# Replacements in an antibody Fv directed at SpoIIID

Target, the bacterial sporulation transcriptional regulator SpoIIID: MQDYIEQRVVEIGKYILATRATVRQVARFFGVSKSTVHKDVTDRLPRINQKMAKEVKKVLEHNKAERHLRGGEATRQKFLRLRQKST

Starting Fv, with heavy (HC) and light (LC) chains each numbered sequentially: VH: QVQLQQSGGGSVKPGGSLKLSCSASGFNVAATSMSWVRQTPEKRLEWVASMYASGDAKYPDTVKGRFTISRDTVKNIVYLQMSSLRSEDTAMYYCVRRSVLSSYWGQGTTVTVSS VL: DVLLTQTPLSLPVSLGEQASISCRSSQSLLDDDYLFFFEWYLQKPGQSPKLLIYKASSRASGVPDRFSGSGSGTDFTLKISRVEAEDLGIYYCFQHFQTPLTFGGGTKLEIK

Folding the sequences together gives this model.
Amino acid sequence: MQDYIEQRVVEIGKYILATRATVRQVARFFGVSKSTVHKDVTDRLPRINQKMAKEVKKVLEHNKAERHLRGGEATRQKFLRLRQKST
Amino acid sequence: QVQLQQSGGGSVKPGGSLKLSCSASGFNVAATSMSWVRQTPEKRLEWVASMYASGDAKYPDTVKGRFTISRDTVKNIVYLQMSSLRSEDTAMYYCVRRSVLSSYWGQGTTVTVSS
Amino acid sequence: DVLLTQTPLSLPVSLGEQASISCRSSQSLLDDDYLFFFEWYLQKPGQSPKLLIYKASSRASGVPDRFSGSGSGTDFTLKISRVEAEDLGIYYCFQHFQTPLTFGGGTKLEIK
């Protein structure tokens, strides 16, 4: 594994833990593809720092669950605003 | 410790060229996004180039085609090649590494473009 | 392009006074209800700019808790609860939501 790739993987891991960023947001911040971010944190990070990889996985799983809830909540809030406006 | 040491500035006439250097220590320039930001005499900050970890580069229209960001990953240096310089390019040029919890800026390099 | 408009351009204060700086974006900077791509920078006299606030409201490492940021997608505020001499300089808002990356025009915080 090239040295800069290892450093990028650790930086991505730290960023996710500090910010709770999604894979998409990380990709935008680092200027890499979503598939690169996913590979970095699921395949590469465990080989560098297994403890960090486990904590990052928890954040990503939580974000996936929250995205489902936020999608439903955003739709509900939009619907409620439209009803209030019509009164 | 992350450090960015800049060099290569100076005075040049309009239409001239300069190449700025930014030597990095404490990290690899290919592991993160690197940017050039300039500060005009009026103290406005303007983004002029980014190079992402992927190696892709982006520029605002004001410098596109005239400025080129590049890097040497062996020497750990980021460059800004400036061509067709104009008086409005007169500024302090900063090399920037954007980070998770902080942003690291070089000391600045002055570029003066005047007849 | 995203235009960031800062007010005021100059903010004279007494030490210990509260300060408030505004930044308005020409378009919303919300990304899935997050403001990841909005930041505040401070440039002290004779120094390079330094990151103060990221994600609109999170303090960067080493930034005192008298600094606070807030935002609503287009309207952003930086507050200093009690200004100290070390807080003097020029404050810039910044967006990296989309290219071109843009800064606000700056707000100079200075002693009355």
């Amino acid at each position: 594994m090239q040295d800069y790739i290892e450093q990028r993987v650790v930086e991505i891991g730290k960023y996710i833990l500090a910010t709770r960023a999604t894979v998409r947001q990380v990709a935008r911040f680092f200027g890499v593809s979503k598939s690169t971010v996913h590979k970095d944190v699921t395949d590469r990070l465990p080989r560098i720092n297994q403890k960090m990889a486990k904590e990052v996985k928890k954040v990503l799983e939580h974000n996936k669950a929250e995205r489902h809830l936020r999608g439903g909540e955003a739709t509900r809030q939009k619907f409620l605003r439209l009803r209030q406006k019509s009164t | 410790q992350v450090q960015l040491q800049q060099s290569g500035g100076g005075s040049v006439k309009p239409g001239g060229s300069l190449k700025l250097s930014c030597s990095a220590s404490g990290f690899n320039v290919a592991a993160t996004s690197m940017s050039w930001v300039r500060q005009t005499p009026e103290k406005r900050l303007e983004w002029v180039a980014s190079m992402y970890a992927s190696g892709d580069a982006k520029y605002p229209d004001t410098v596109k085609g005239r400025f080129t960001i590049s890097r040497d990953t062996v020497k750990n240096i980021v460059y800004l090649q400036m061509s067709s310089l104009r008086s409005e390019d007169t500024a302090m040029y900063y090399c920037v590494r954007r980070s998770v919890l902080s942003s690291y800026w070089g000391q600045g390099t002055t570029v003066t473009v005047s007849s | 392009d995203v235009l960031l408009t800062q007010t005021p351009l100059s903010l004279p204060v007494s030490l210990g006074e509260q300060a408030s700086i505004s930044c308005r974006s020409s378009q919303s900077l919300l990304d899935d209800d997050y403001l990841f791509f909005f930041e505040w920078y401070l440039q002290k006299p004779g120094q390079s700019p330094k990151l103060l606030i990221y994600k609109a409201s999170s303090r960067a490492s080493g930034v005192p808790d008298r600094f606070s940021g807030s935002g609503s997608g287009t309207d952003f505020t930086l507050k200093i609860s009690r200004v100290e001499a070390e807080d003097l300089g020029i404050y810039y808002c910044f967006q990296h939501f989309q290219t071109p990356l843009t800064f606000g025009g700056g707000t100079k915080l200075e002693i009355k």

All structures and outcomes described here were predicted computationally, and none was measured.

## 1. LC Tyr34→Asp/Phe36→Ile

In the starting sequence, LC Tyr34 lay against target Arg70 and hydrogen-bonded to it, while LC Phe36 contacted target Thr19, Ala21 and Gln25. Predicted affinity for the variant went down. No reliable binding mode emerged, possibly because two aromatic surfaces were removed together.

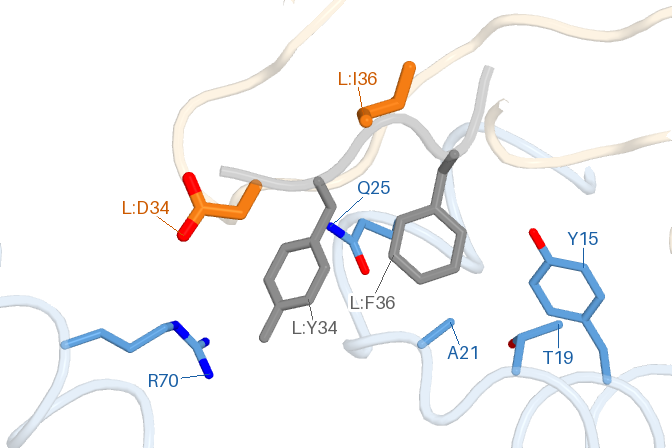
LC Tyr34→Asp/Phe36→Ile overlaid on the parent complex, with old side chains in gray, new ones in orange and target Tyr15, Thr19, Ala21, Gln25 and Arg70 in blue. These views use one predicted model apiece and draw its polar contacts as dashes; the text goes by what most predictions agree on, which may be fewer bonds.

## 2. HC Phe27→Leu/LC Tyr54→Asn

HC Phe27 grazed target Gln7, and the framework residue LC Tyr54 made marginal contact with target Ala18 and Thr19. Engineered into the parent sequence, the replacements loosened predicted binding. The complex could not be modelled with confidence, and the sparse original contacts did not explain the decline.

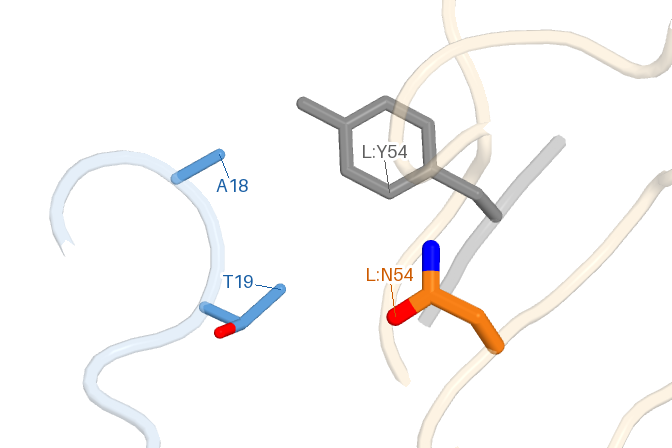
LC Tyr54→Asn beside target Ala18 and Thr19.

## 3. LC Leu30→Val/Phe97→Leu

LC Leu30 had no persistent target contact, whereas the backbone of LC Phe97 hydrogen-bonded to target Arg28. In short, worse binding was predicted. Placement of the variant was uncertain. Because a backbone hydrogen bond requires no particular side chain, altered loop shape was one possible cause.

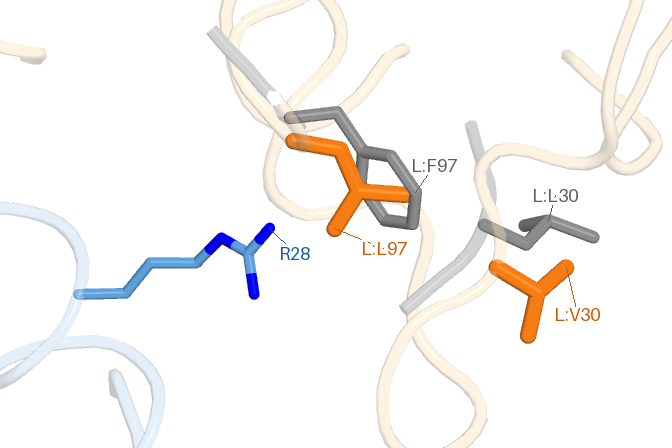
LC Leu30→Val/Phe97→Leu with target Arg28.

## 4. LC Phe97→Pro

LC Phe97, the CDR-L3 residue whose backbone bonded to target Arg28, was replaced alone. With proline at this position, computed binding improved, and the variant became the parent sequence.

LC Pro97 rested against target Arg28 without the hydrogen bond, and HC Ala53 gained contact with target Arg8. Proline restricts backbone motion and may have favored a suitable loop shape in this background.

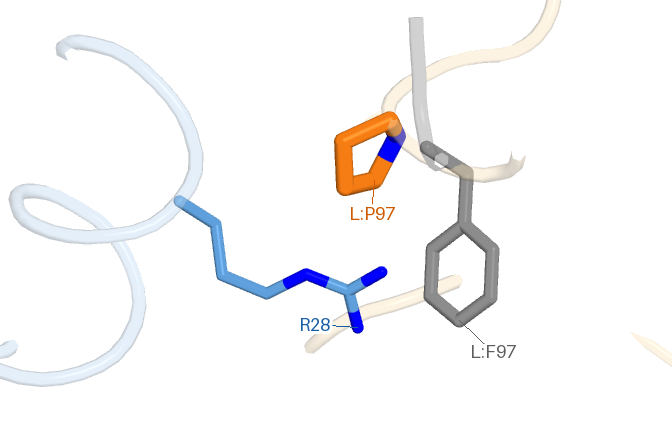
LC Phe97→Pro beside target Arg28.

## 5. LC Asp33→Ser/Tyr34→Lys

In the new parent sequence, LC Asp33 hydrogen-bonded to target Gln25, and LC Tyr34 no longer engaged the target consistently. Versus that parent, the variant was predicted to be the weaker binder.

LC Ser33 only brushed target Arg70, and LC Lys34 found no stable partner. Contacts of HC Ala53 with target Arg8 and LC Phe36 with target Tyr15 disappeared. A less acidic CDR-L1 probably suited the nearby target arginines less well.

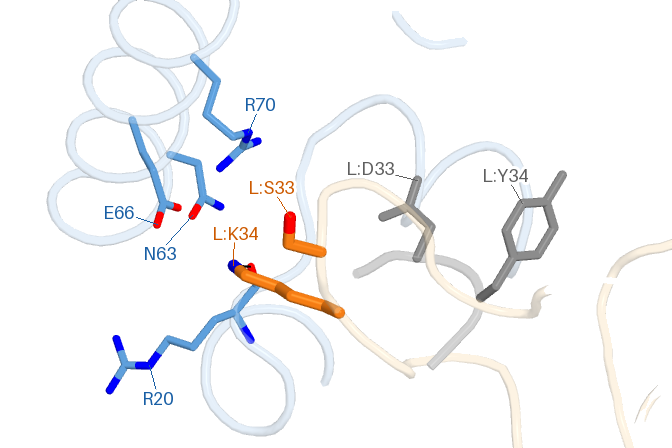
LC Asp33→Ser/Tyr34→Lys, with the parent overlaid on the variant complex and target Arg20, Asn63, Glu66 and Arg70 drawn.

## 6. HC Arg97→His/Leu101→Asn

In CDR-H3, HC Arg97 formed a salt bridge with target Glu11, and HC Leu101 lay against target Ala18. Computed affinity for the target worsened.

Neither new residue held a contact, although HC Asn28 gained packing with target Gln7 and HC Val100 with target Lys14. Histidine is shorter than arginine and mostly neutral, while asparagine is a poor partner for a methyl group, so either replacement could have contributed.

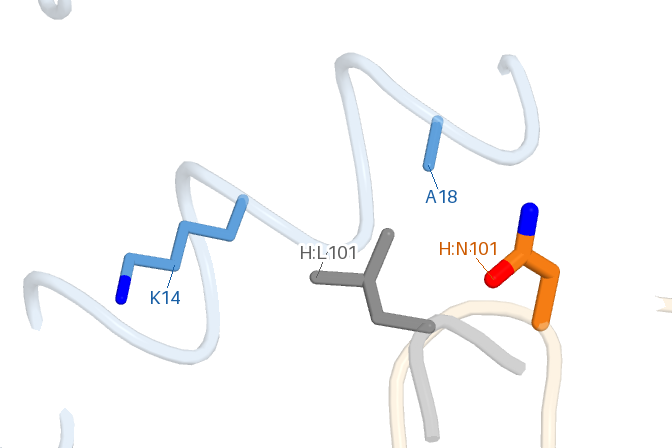
HC Leu101→Asn with target Lys14 and Ala18.

## 7. HC Ser33→Val/Tyr52→Glu

HC Ser33 in CDR-H1 hydrogen-bonded to the backbone of target Phe29, and HC Tyr52 in CDR-H2 covered target Phe30 and Gly31. Predicted affinity went up, and both replacements were carried forward.

HC Val33 met target Phe30, while HC Glu52 stayed against target Gly31. New hydrogen bonds joined the HC Ser54 and target Gly31 backbones and linked HC Arg98 to the target Phe29 backbone. HC Val100 also reached target Phe29, although HC Ala53 left target Arg8. Valine may have supplied nonpolar packing while removal of the tyrosine ring let neighboring residues settle closer, but neither replacement was tested alone.

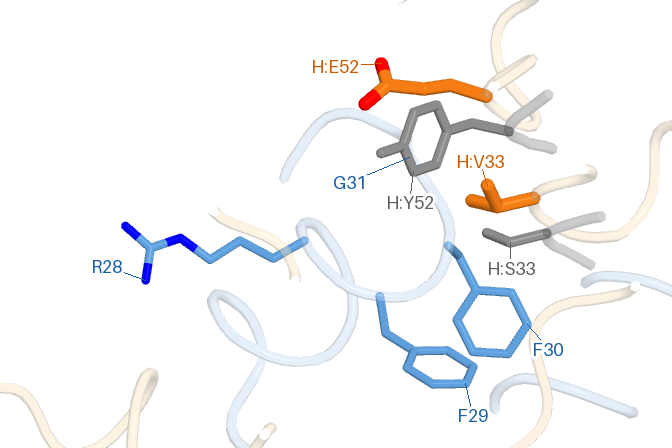
HC Ser33→Val/Tyr52→Glu with target Arg28, Phe29, Phe30 and Gly31.

## 8. HC Leu101→Ile/LC Asp33→Tyr

HC Leu101 contacted target Ala18. LC Asp33 now formed salt bridges with target Arg24 and Arg28, lay against the latter and hydrogen-bonded to target Gln25. Introduced into the parent sequence, the pair greatly loosened predicted binding.

No dependable complex was obtained. Placing a bulky neutral ring where a carboxylate had paired with two arginines was a plausible cause, although an effect of the isoleucine could not be excluded.

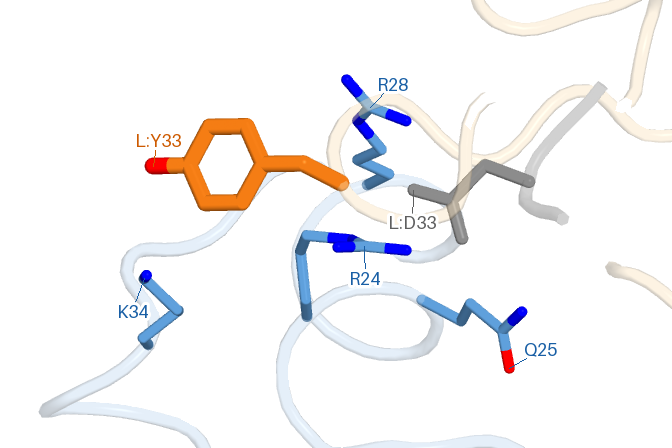
LC Asp33→Tyr overlaid on the parent complex, with target Arg24, Gln25, Arg28 and Lys34.

## 9. HC Ala30→Leu

HC Ala30 in CDR-H1 sat against target Tyr4. In brief, the prediction was for worse binding.

HC Leu30 still touched target Tyr4, but HC Val100 lost contact with target Thr19 and Phe29. The larger side chain may have shifted the Fv enough to disturb packing elsewhere.

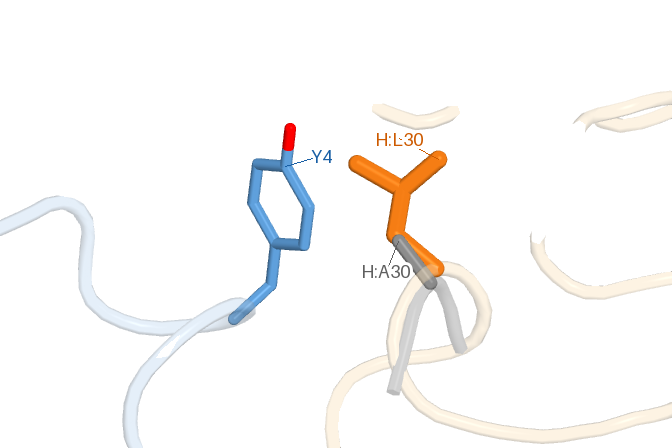
HC Ala30→Leu beside target Tyr4.

## 10. LC Phe37→Ser

LC Phe37 in CDR-L1 was nestled against target Gln25, Arg28 and Phe29. With serine in its place, modelled binding suffered.

LC Ser37 made no lasting contact, HC Val100 lost target Phe29, and LC Phe36 lost target Tyr15. A small polar group apparently could not fill the space of a ring that both met the target and supported adjacent packing.

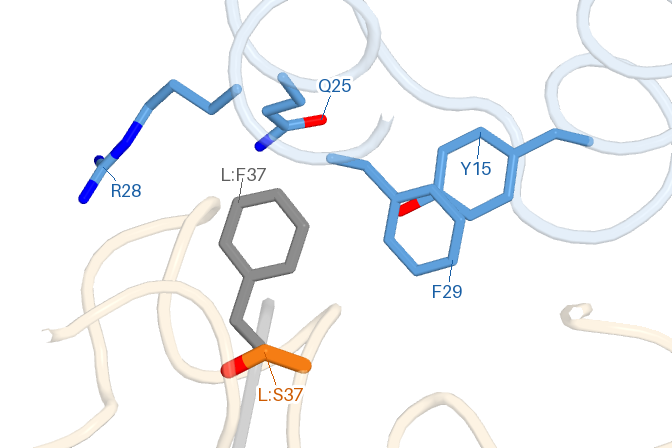
LC Phe37→Ser with target Tyr15, Gln25, Arg28 and Phe29.

## 11. HC Leu101→Val/LC Asp31→Glu

HC Leu101 touched target Ala18, and LC Asp31 formed salt bridges with target Arg24 and Arg28. Relative to the parent sequence, the variant was expected to bind more weakly.

HC Val101 scarcely reached target Ala18, LC Glu31 kept neither salt bridge, and HC Val100 lost target Phe29. Both replacements preserved chemical character, which suggested that side-chain length mattered at one or both sites.

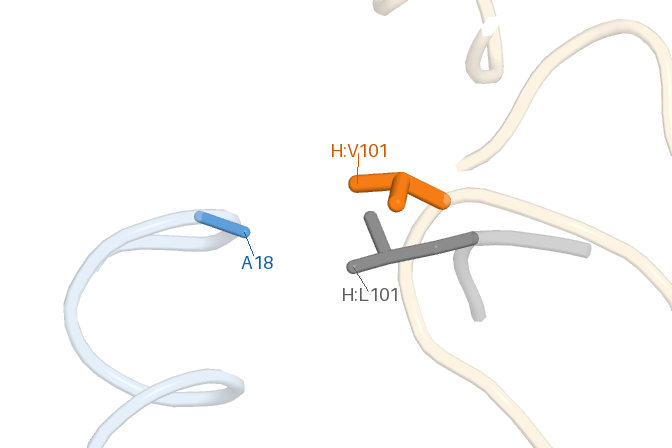
HC Leu101→Val beside target Ala18.

## 12. HC Phe27→Leu/Ala30→Gly

HC Phe27 made only glancing contact with target Gln7, while HC Ala30 rested on target Tyr4. Computed affinity for the target improved, and this variant became the parent sequence.

HC Leu27 fitted against target Gln7 and Glu11, whereas HC Gly30 only skimmed target Tyr4. The framework residue HC Thr73 gained contact with target Tyr4, and HC Ser54 with target Val32, although HC Val100 lost target Phe29. Reduced bulk may have let CDR-H1 sit better against the target helix. HC Leu27 had also appeared in the unfavorable variant 2, so it could not be credited independently.

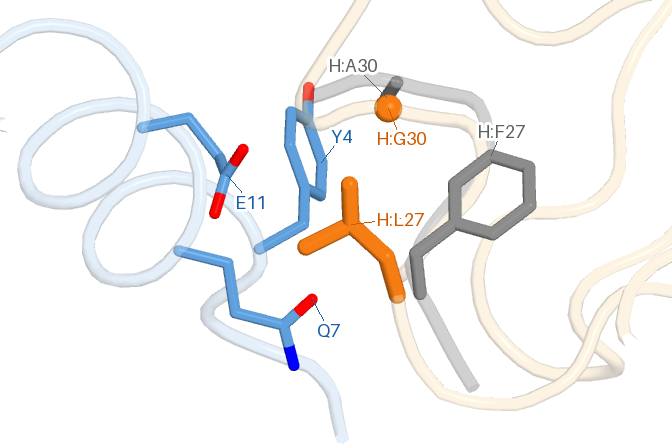
HC Phe27→Leu/Ala30→Gly with target Tyr4, Gln7 and Glu11.

## 13. LC Tyr54→Asp

LC Tyr54 lay at the margin of the interface, just reaching target Ala18 and Thr19. Predicted affinity stayed about the same, and the parent sequence was retained.

LC Asp54 had no consistent partner. HC Arg98 lost its hydrogen bond and packing with target Phe29, and LC Lys55 lost its bond to the target Thr19 backbone. The tyrosine appeared dispensable, but the contacts did not explain why these further losses were tolerated.

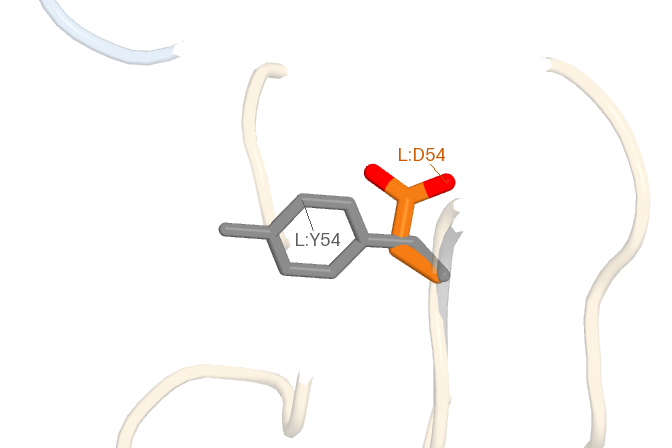
LC Tyr54→Asp, with the parent overlaid on the variant complex and no target residue near enough to be drawn.

## 14. LC Leu35→Met/Pro97→Phe

LC Leu35 had no regular target contact, and LC Pro97 lay against target Arg28. Built into the parent sequence, the replacements roughly preserved predicted binding and were not adopted.

LC Met35 contacted target Tyr15, Thr19, Ala21 and Gln25, and LC Tyr34 reached target Arg70. LC Phe97 touched target Arg28 and restored the backbone hydrogen bond. However, LC Asp33 disengaged from target Gln25 and Arg28. Gains and losses may have cancelled, and the earlier advantage of proline may have depended on context.

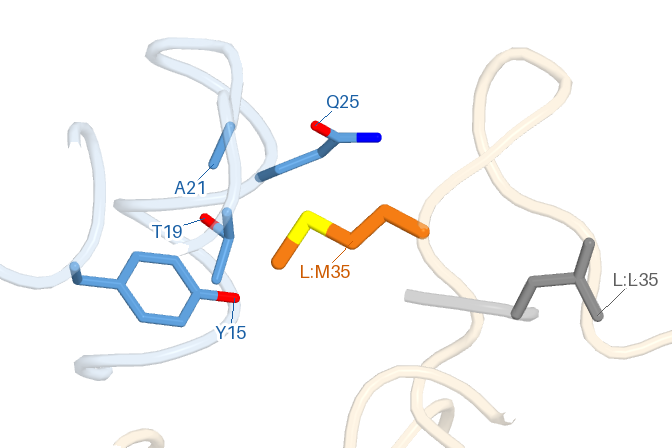
LC Leu35→Met, with the parent overlaid on the variant complex and target Tyr15, Thr19, Ala21 and Gln25 drawn.

## 15. LC Asp31→Ile/Asp33→Lys

Both LC aspartates paired with target Arg24 and Arg28, and LC Asp33 also hydrogen-bonded to target Gln25. In short, binding was predicted to be worse.

LC Ile31 made a backbone hydrogen bond to target Gln25, while LC Lys33 held no contact. LC Asp32 formed a substitute salt bridge with target Arg24, and HC Ala53 gained packing with target Phe30. These gains probably could not offset removing two negative charges and adding a positive one near the arginines.

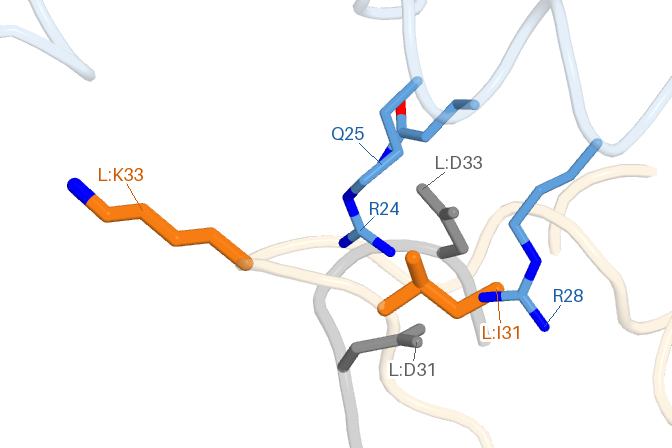
LC Asp31→Ile/Asp33→Lys, with the parent overlaid on the variant complex and target Arg24, Gln25 and Arg28 drawn.

## 16. LC Leu35→Met/Tyr54→Asp

LC Leu35 lacked a stable partner, and LC Tyr54 lightly touched target Ala18 and Thr19. For this combination, modelled binding was essentially unaffected, and the parent sequence was kept.

Neither new residue engaged the target steadily, so the methionine contacts of variant 14 did not recur. LC Asp33 lost its bonds to target Arg24 and Gln25, and HC Arg98 its bond to target Phe29. LC Asp32 gained packing and a salt bridge with target Arg24, perhaps compensating.

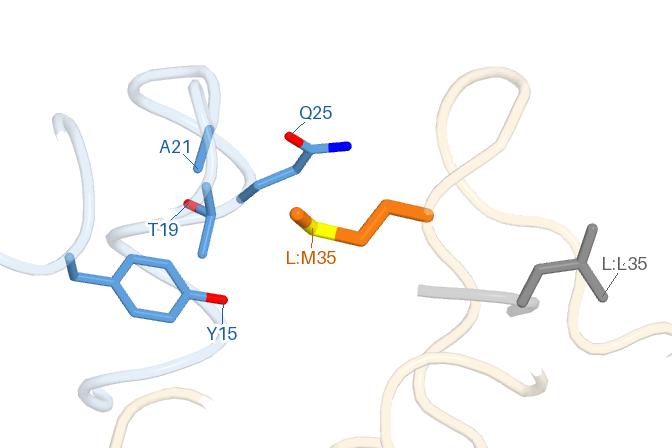
LC Leu35→Met near target Tyr15, Thr19, Ala21 and Gln25, with the parent overlaid on the variant complex.

## 17. HC Val33→Ile/Arg98→Val

HC Val33 contacted target Phe30, while HC Arg98 lay along target Phe29 and hydrogen-bonded to its backbone. Computed affinity for the target worsened sharply.

HC Ile33 touched target Phe29, Phe30 and Gly31, and HC Thr32 gained contact with target Phe30. HC Val98 remained against target Phe29 without the hydrogen bond. That bond had been lost at little cost in variants 13 and 16, so crowding by isoleucine or loss of the arginine's charge and length may have mattered more.

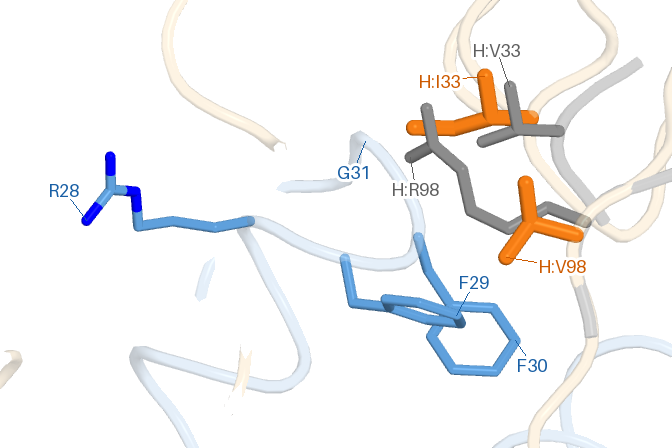
HC Val33→Ile/Arg98→Val with target Arg28, Phe29, Phe30 and Gly31.

## Final design and preferences of the target

Variant 12 was the best design overall and carried HC Phe27→Leu/Ala30→Gly/Ser33→Val/Tyr52→Glu together with LC Phe97→Pro. Its interface was modelled with confidence, and its predicted binding was far better than that of the starting Fv.

Final sequence: VH: QVQLQQSGGGSVKPGGSLKLSCSASGLNVGATVMSWVRQTPEKRLEWVASMEASGDAKYPDTVKGRFTISRDTVKNIVYLQMSSLRSEDTAMYYCVRRSVLSSYWGQGTTVTVSS VL: DVLLTQTPLSLPVSLGEQASISCRSSQSLLDDDYLFFFEWYLQKPGQSPKLLIYKASSRASGVPDRFSGSGSGTDFTLKISRVEAEDLGIYYCFQHPQTPLTFGGGTKLEIK

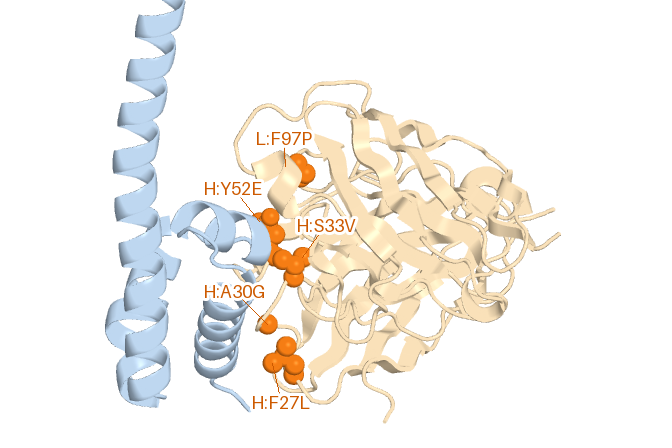
The final complex, with the target in pale blue, the Fv in pale orange and side chains that differ from the start as orange spheres.

On the light chain, the predictions favored short acidic side chains, LC Asp31 and Asp33, opposite target Arg24 and Arg28. They also favored aromatic packing, with LC Phe37 against target Gln25, Arg28 and Phe29 and, on less direct evidence, LC Phe36 across target Tyr15, Thr19, Ala21 and Gln25. LC Pro97 beside target Arg28 was beneficial when tested alone.

On the heavy chain, the preferred combinations were HC Leu27 with Gly30 along target Tyr4, Gln7 and Glu11, and the compact, nonpolar HC Val33 with Glu52 at target Phe30 and Gly31. HC Ala53, Ser54 and Arg98 hydrogen-bonded to the target backbone from Phe29 to Gly31, while HC Val100 supplied nonpolar contact with target Tyr15 and Thr19.

The predictions disfavored added bulk at HC position 30 and a small polar residue at LC position 37. They also disfavored variants that replaced LC Asp31, LC Asp33, HC Arg97, HC Arg98 or HC Leu101, although each of these was altered only alongside another residue.